Side-chain replacements in a nanobody against an HTH cro/C1-type protein

The surface our nanobody covers is mostly helical: a patch of leucine, phenylalanine and methionine side chains, with acidic residues alongside and a loop at its edge. It belongs to an HTH cro/C1-type domain-containing protein from Alphaproteobacteria. Every structure and every effect on binding we discuss is a computed prediction, presumably a sensible estimate, and none has been measured.

Here is the target: MQNKSKSQTTTNPDWLHNSHAGELLLSEFMEPLGMDAAALAKALGVSARQIQAVIDGDADMDADLDLRLARYFRMSEGFFLGLQLDYELLEAKRVLNGELDRIVPRAA

And here is the starting nanobody: QLQLVESGGGLVQAGGSLRLSCTASGSTIGMGWFRQGPGKEREFVAYIFDLIGSTYYADSVKGRFTISRDNAKNTLYLQMNSLKSEDTAVYYCAALAKSRPSAFVWGKGTRVTVSS

A model of the two together, with the target as the first chain:
């Protein structure tokens, strides 16, 4: 299967969209330093399986991991969770395709 | 393909201010600034998420730098106040393209030199 990085089973509203944050972690933070999942896991004090699962899109970026990553890479707390959140909101809006316009905001 | 054009770098005295700009040629989902000082690794400065508008700053610039975005002009800004010699660096604009959000697109950088 010519996977363009993502499983075809996760193309519609699916929490597995957190793989965007994992892809960025790999491409922009790990690869430039020559780090693999085992090296990062050792630096963060977590299992290599957890890091690999996040990179592969099989597990969520969670708050514990965000805080460890932010400390290690000298990013802001919440940055890596923000990558996941922003992608999920944008993708959900794309899938909803204007459906939100039918919801009337509660009047002030 | 997304392109980023930075401007606003220059020479400034310590305590002074500069404003950097970065114009994107296409849709982004987030934009930010990184910098690389002499003999140092590139480091995070600030980031803004386009949809939710939340902002993030490196501890070393918090309270002195303000990141903002003008969506109508598709332009990212970095207002740098109270500049210090350690802020001397090449500042790079980075963005996540809406069409390919798996890696940053990087600008060519703009040089900021802070003199005493």

We number residues sequentially along each chain, without an antibody numbering scheme. At the start, the binder's Tyr47, Phe49 and Tyr56 gather around the target's Phe79. The binder's Ile29, Leu51 and Ile52 lie against leucines farther along that helix, while its third hypervariable loop, CDR3, meets the target between His20 and Glu28. Each variant is made from the best design so far, the incumbent, and compared with it.

1. We begin in CDR3 with S102I, and predicted affinity holds about level. The serine rests against the target's Glu23, and its backbone hydrogen-bonds to Ser27. Isoleucine keeps both contacts, reaches the target's His20 and Leu24, and adds a backbone hydrogen bond to Glu23. Elsewhere, the binder's Arg100 gains a salt bridge to that glutamate, while its Ile29 leaves the target's Leu90. A busier interface is not necessarily a better one, and we keep the serine.

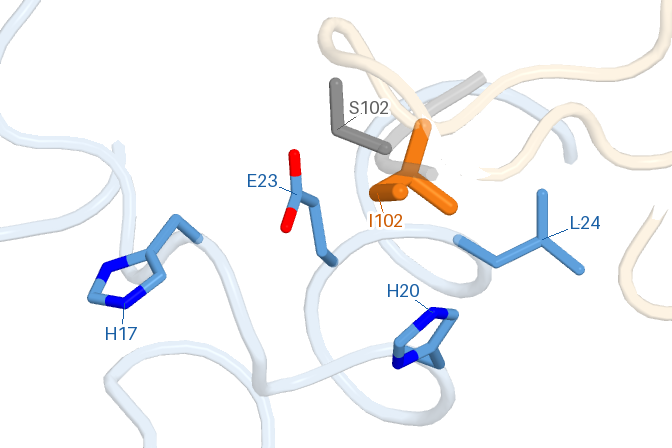
S102I is shown with the old side chain in gray, the new one in orange, and the target's His17, His20, Glu23 and Leu24 in blue. These views use one predicted model apiece and draw its polar contacts as dashes; the discussion ignores those that don't recur across predictions.

2. In CDR2, L51S leaves predicted affinity essentially unchanged. Leucine lies against the target's Leu89 and Leu90, whereas serine hydrogen-bonds to the target's Asp86 through both backbone and side chain. The polar contacts plausibly make up for the lost hydrophobic ones. The incumbent stays.

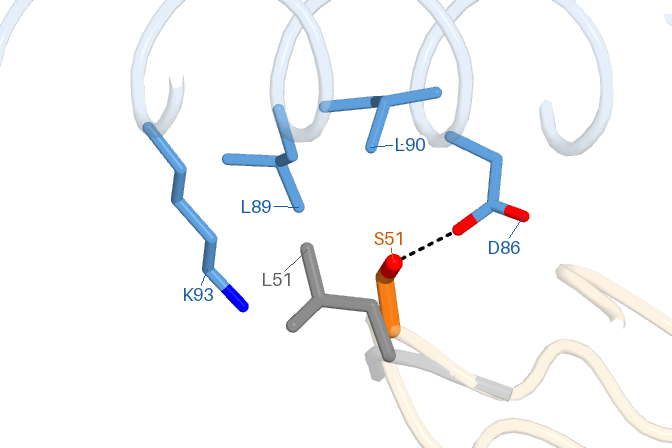
L51S is shown beside the target's Asp86, Leu89, Leu90 and Lys93.

3. With L51P at the same position, predicted affinity falls. This variant cannot be placed reliably on the target, so we have no new contacts to inspect. Serine also gives up the packing on the target's Leu89 and Leu90, at no evident cost, so the likelier trouble is proline itself, which restricts the loop's backbone and has no amide hydrogen to donate. Leucine remains.

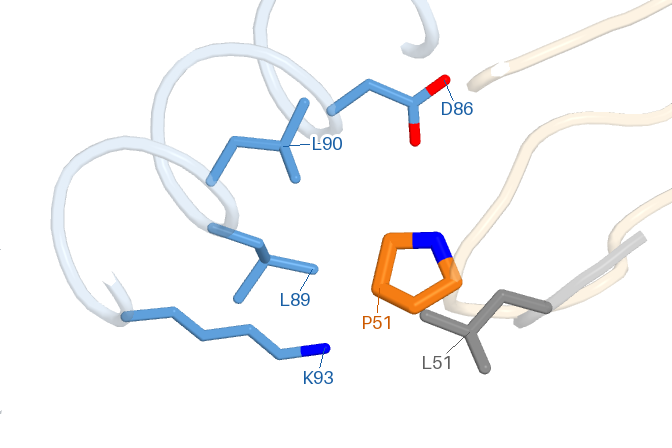
L51P appears with the target's Asp86, Leu89, Leu90 and Lys93.

4. Now take Y47S, on the strand leading into CDR2. Predicted affinity falls sharply. In the incumbent, the tyrosine ring presses against the target's Phe79; with serine, no dependable arrangement of the complex emerges. Serine is presumably too short to fill the ring's place in this aromatic cluster, and we set it aside.

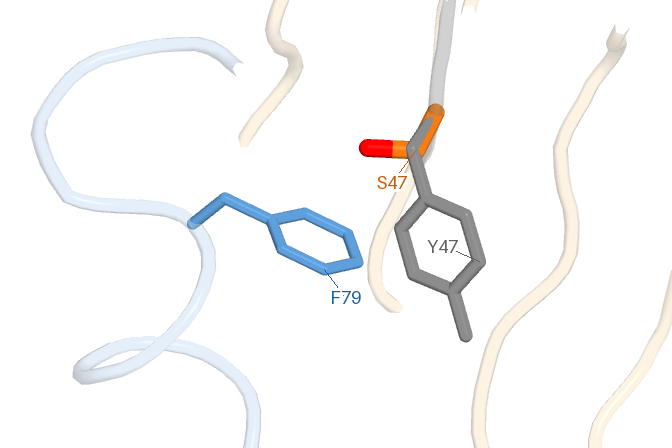
Y47S is laid onto the incumbent's pose, next to the target's Phe79.

5. Near the end of CDR3 we try F104Y, and predicted affinity falls a long way. The phenylalanine lies along the target's Glu28, and its backbone hydrogen-bonds to the same residue. Tyrosine adds only a hydroxyl, yet the variant's position on the target becomes uncertain. We can guess that the site has no room or no partner for a polar group at the ring's tip. The starting design is still the incumbent.

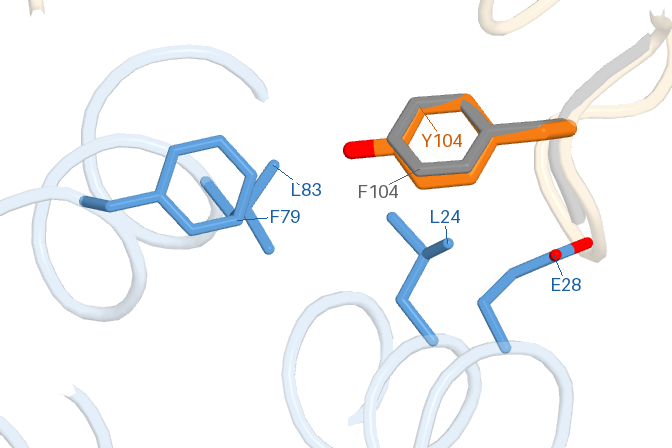
F104Y is overlaid on the incumbent's pose among the target's Leu24, Glu28, Phe79 and Leu83.

6. One residue earlier comes A103K, and predicted affinity rises. Alanine only grazes the target's Leu24, Ser27 and Glu28, and lysine does no more. The differences lie elsewhere: the binder's Phe44 meets the target's Phe79, its Tyr56 meets Glu77, and its Tyr57 forms a hydrogen bond between its own backbone and that of the target's Ser76. Meanwhile the binder's Ser102 lets go of Glu23 and Ser27. A positive charge may suit this acidic stretch of the target, but no salt bridge from the lysine appears to support that idea. A103K is carried forward.

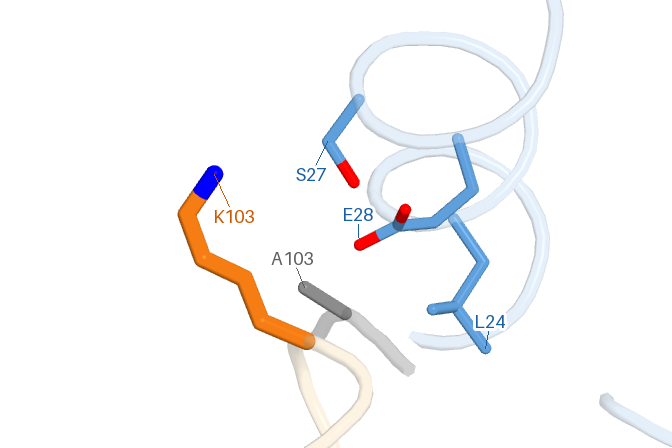
A103K is shown near the target's Leu24, Ser27 and Glu28.

7. On this new incumbent, Y47K makes predicted affinity fall steeply. The ring that met the target's Phe79 is gone, and the variant has no trustworthy placement. Lysine is much longer than serine and fares badly too, which suggests that reach alone cannot stand in for a flat aromatic face. We keep the tyrosine.

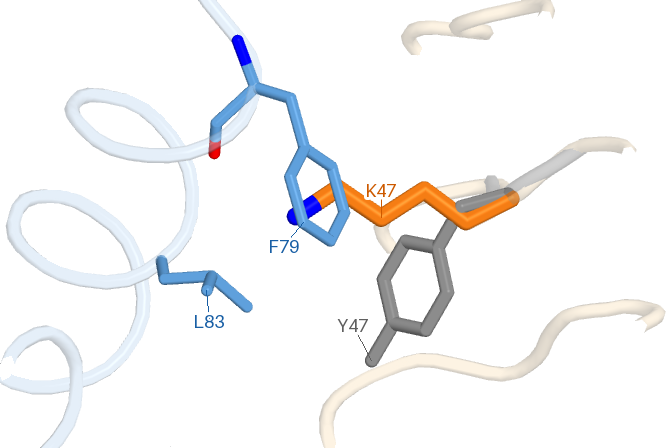
Y47K is laid onto the incumbent's pose beside the target's Phe79 and Leu83.

8. Back in CDR3, predicted affinity falls with K103H. Histidine actually engages the target more than lysine does, resting on Ser27 and hydrogen-bonding to Glu28, and the binder's Glu43 gains a salt bridge to the target's Arg74. However, the binder's Phe44 slips off the target's Phe79, and its Tyr57 loses its backbone hydrogen bonds to Ser76. The local gain seems to come at the price of a poorer fit across the interface. Lysine stays.

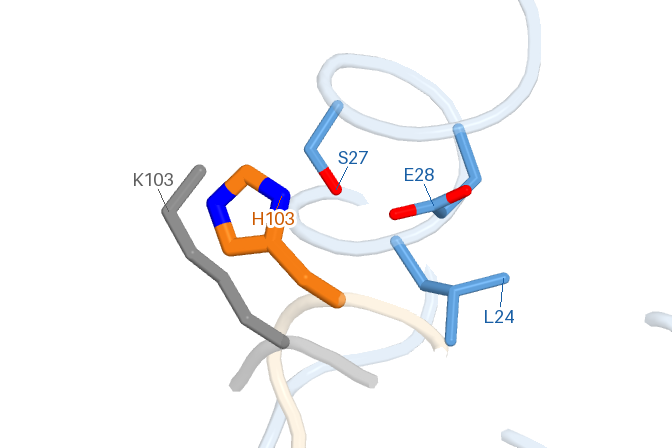
K103H appears alongside the target's Leu24, Ser27 and Glu28.

9. What about F49T, in CDR2? Predicted affinity hardly moves. Phenylalanine spreads over the target's Phe79, Gly82, Leu83 and Asp86, while threonine touches only Asp86. Other binder residues may take up the slack, since Tyr47 now reaches the target's Leu83, and Lys98 and Pro101 settle against its Leu90. The incumbent is unchanged, but its well-connected ring looks dispensable.

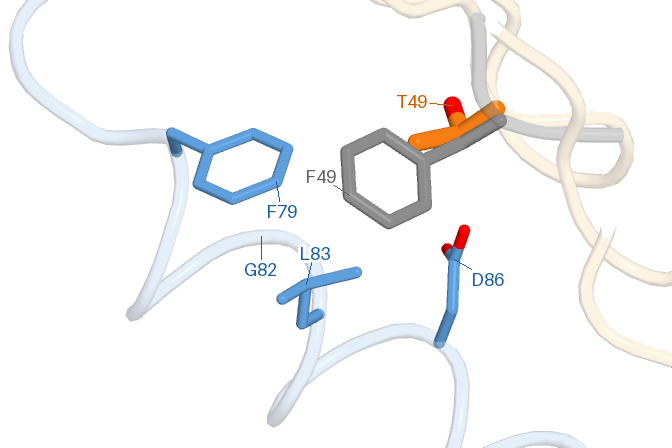
F49T is shown against the target's Phe79, Gly82, Leu83 and Asp86.

10. We return to F104Y, now with Lys103 next door in the binder, and predicted affinity falls heavily. Phenylalanine holds the target's Glu28 by packing and a backbone hydrogen bond, whereas the tyrosine variant finds no convincing position. The neighbouring lysine apparently does nothing to accommodate the hydroxyl, and the replacement is dropped.

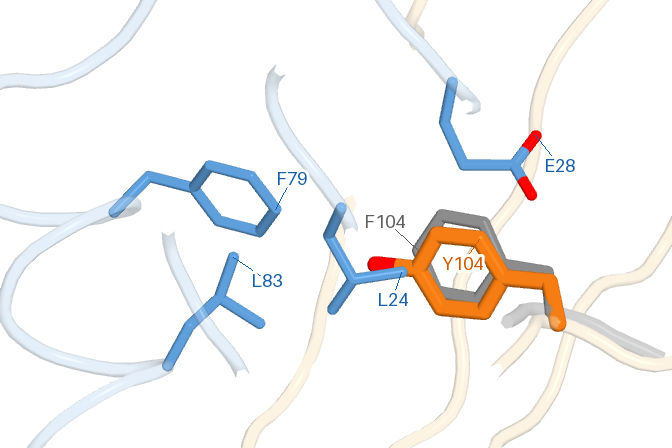
F104Y is superimposed on the incumbent's pose, with the target's Leu24, Glu28, Phe79 and Leu83.

11. At the same site, F104E brings a large fall in predicted affinity. The modelled complex is too uncertain for us to read contacts from it. Still, the replacement removes the ring that lay on the target's Glu28 and would put a negative charge beside that carboxylate, so lost packing and repulsion are both reasonable suspects. Phenylalanine is retained.

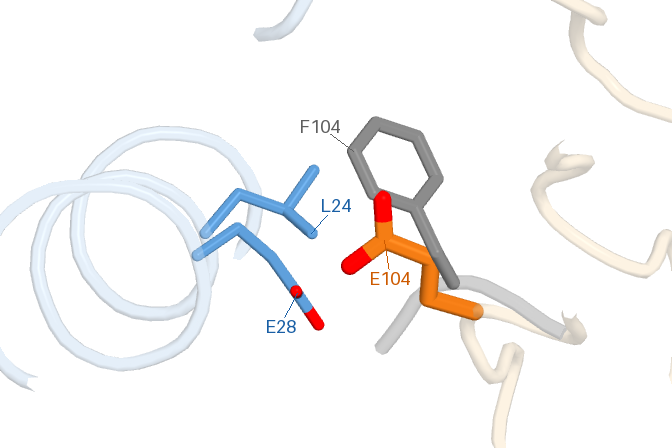
F104E is laid onto the incumbent's pose near the target's Leu24 and Glu28.

12. Over in CDR1 we have I29S, and predicted affinity rises. Isoleucine leans on the target's Leu90; serine merely brushes Asp86 and Leu90, and nothing changes elsewhere. The contacts do not explain the gain, though a small polar residue may be more comfortable at this edge of the interface. I29S joins A103K in the incumbent.

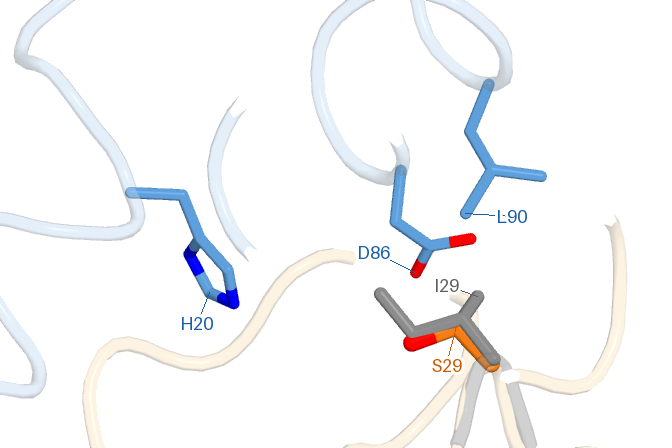
I29S is shown with the target's His20, Asp86 and Leu90.

13. With L96Q, near the start of CDR3, predicted affinity falls. Both side chains lie against the target's Leu24, and the variant even adds contacts, from the binder's Ser102 to Glu23 and from its Phe104 to Leu24. The likely difference is chemical: an amide pressed against a leucine gives up water without getting a hydrogen bond in return. We stay with leucine.

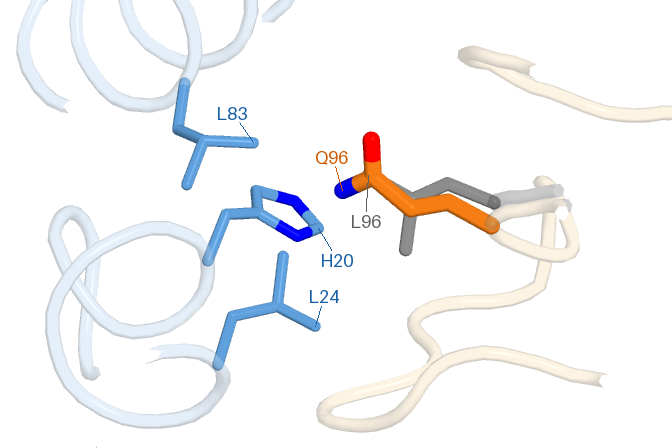
L96Q appears among the target's His20, Leu24 and Leu83.

14. F104Y comes up on the incumbent that now carries Ser29, and predicted affinity falls sharply. This time we can inspect the complex, and tyrosine keeps phenylalanine's packing and backbone hydrogen bond with the target's Glu28. The losses are remote. The binder's Phe34 and Glu41 part from the target's Phe29 and Leu33, respectively, and its Tyr57 loses the hydrogen bond to the backbone of the target's Ser76. Perhaps making room for the hydroxyl shifts the whole nanobody. The incumbent stands.

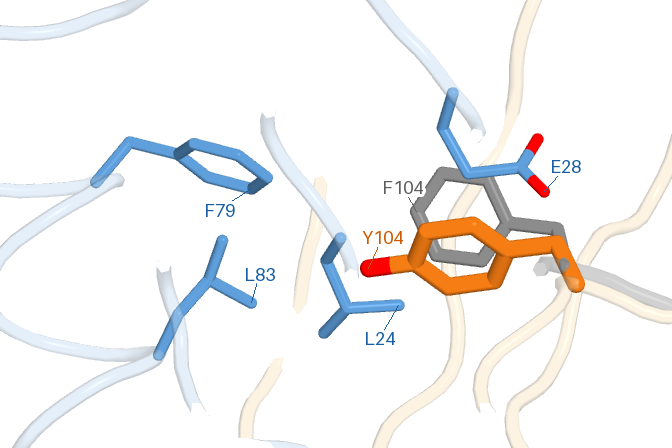
F104Y is shown with the incumbent laid onto the variant's pose, near the target's Leu24, Glu28, Phe79 and Leu83.

15. Returning to CDR2 with F49N, we find predicted affinity about the same. The ring's broad packing gives way to hydrogen bonds from asparagine to the target's Asp86 and to the backbone of its Gly82. The binder's Leu51 also meets Asp86, and its Tyr56 hydrogen-bonds to the backbone of the target's Gly78. As with L51S, polar contacts around this aspartate seem a fair exchange for packing. The replacement is not carried forward.

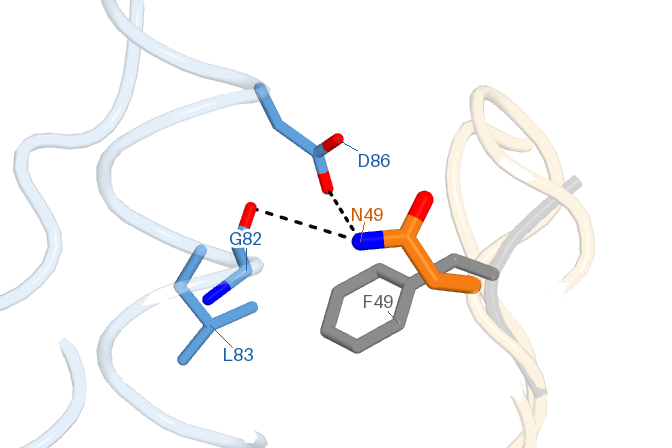
F49N is shown with the incumbent laid onto the variant's pose, beside the target's Gly82, Leu83 and Asp86.

16. Farther along CDR2 we try I52N, and predicted affinity rises by a wide margin. Isoleucine sits on the target's Leu85, while asparagine has no lasting contact with the target at all. The binder's Leu51 takes over Leu85, and in CDR3 the backbone of Ser99 hydrogen-bonds to the target's Arg94 while Pro101 meets its Asn18. The benefit therefore looks indirect: a residue content to face water may let the loops settle more favorably. This variant becomes the incumbent.

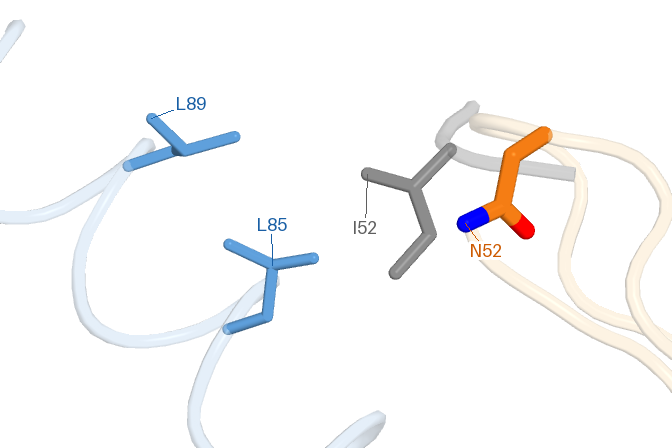
I52N is shown near the target's Leu85 and Leu89.

The best design of the series is thus I29S+I52N+A103K, with a confidently modelled interface and a predicted affinity far above that of the start.

Its sequence is: QLQLVESGGGLVQAGGSLRLSCTASGSTSGMGWFRQGPGKEREFVAYIFDLNGSTYYADSVKGRFTISRDNAKNTLYLQMNSLKSEDTAVYYCAALAKSRPSKFVWGKGTRVTVSS

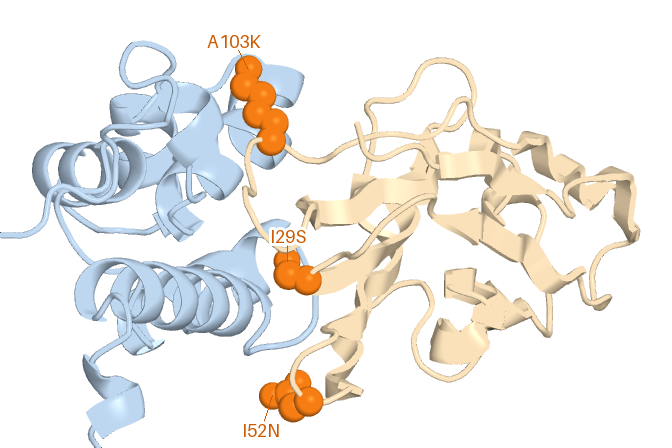
The whole final complex is shown with the target in pale blue, the binder in pale orange, and the side chains of I29S+I52N+A103K as orange spheres.

So what does this target want from a binder? The predictions favor two aromatic anchors: the binder's Tyr47 against the target's Phe79, and its Phe104 against Glu28. Every replacement tried at either is very costly, even the single added hydroxyl of F104Y. They also favor a hydrophobic residue, Leu96, opposite the target's Leu24. In the final model, the binder's Phe44 and Tyr56 help enclose the target's Phe79, and the backbone of its Tyr57 pairs with Ser76, although no variant tests those positions directly.

Around that core, the predictions prefer polar residues on the binder: serine at 29 and asparagine at 52 over isoleucine, and lysine at 103 over alanine or histidine. There is latitude at 49, which accepts threonine or asparagine, at 51, which accepts serine, and at 102, which accepts isoleucine. What they advise against is removing the ring at 47, adding a hydroxyl or a negative charge at 104, and placing an amide at 96 or proline at 51. Extra contacts alone are a poor guide here, and the favored designs keep the anchors intact while leaving the edges polar.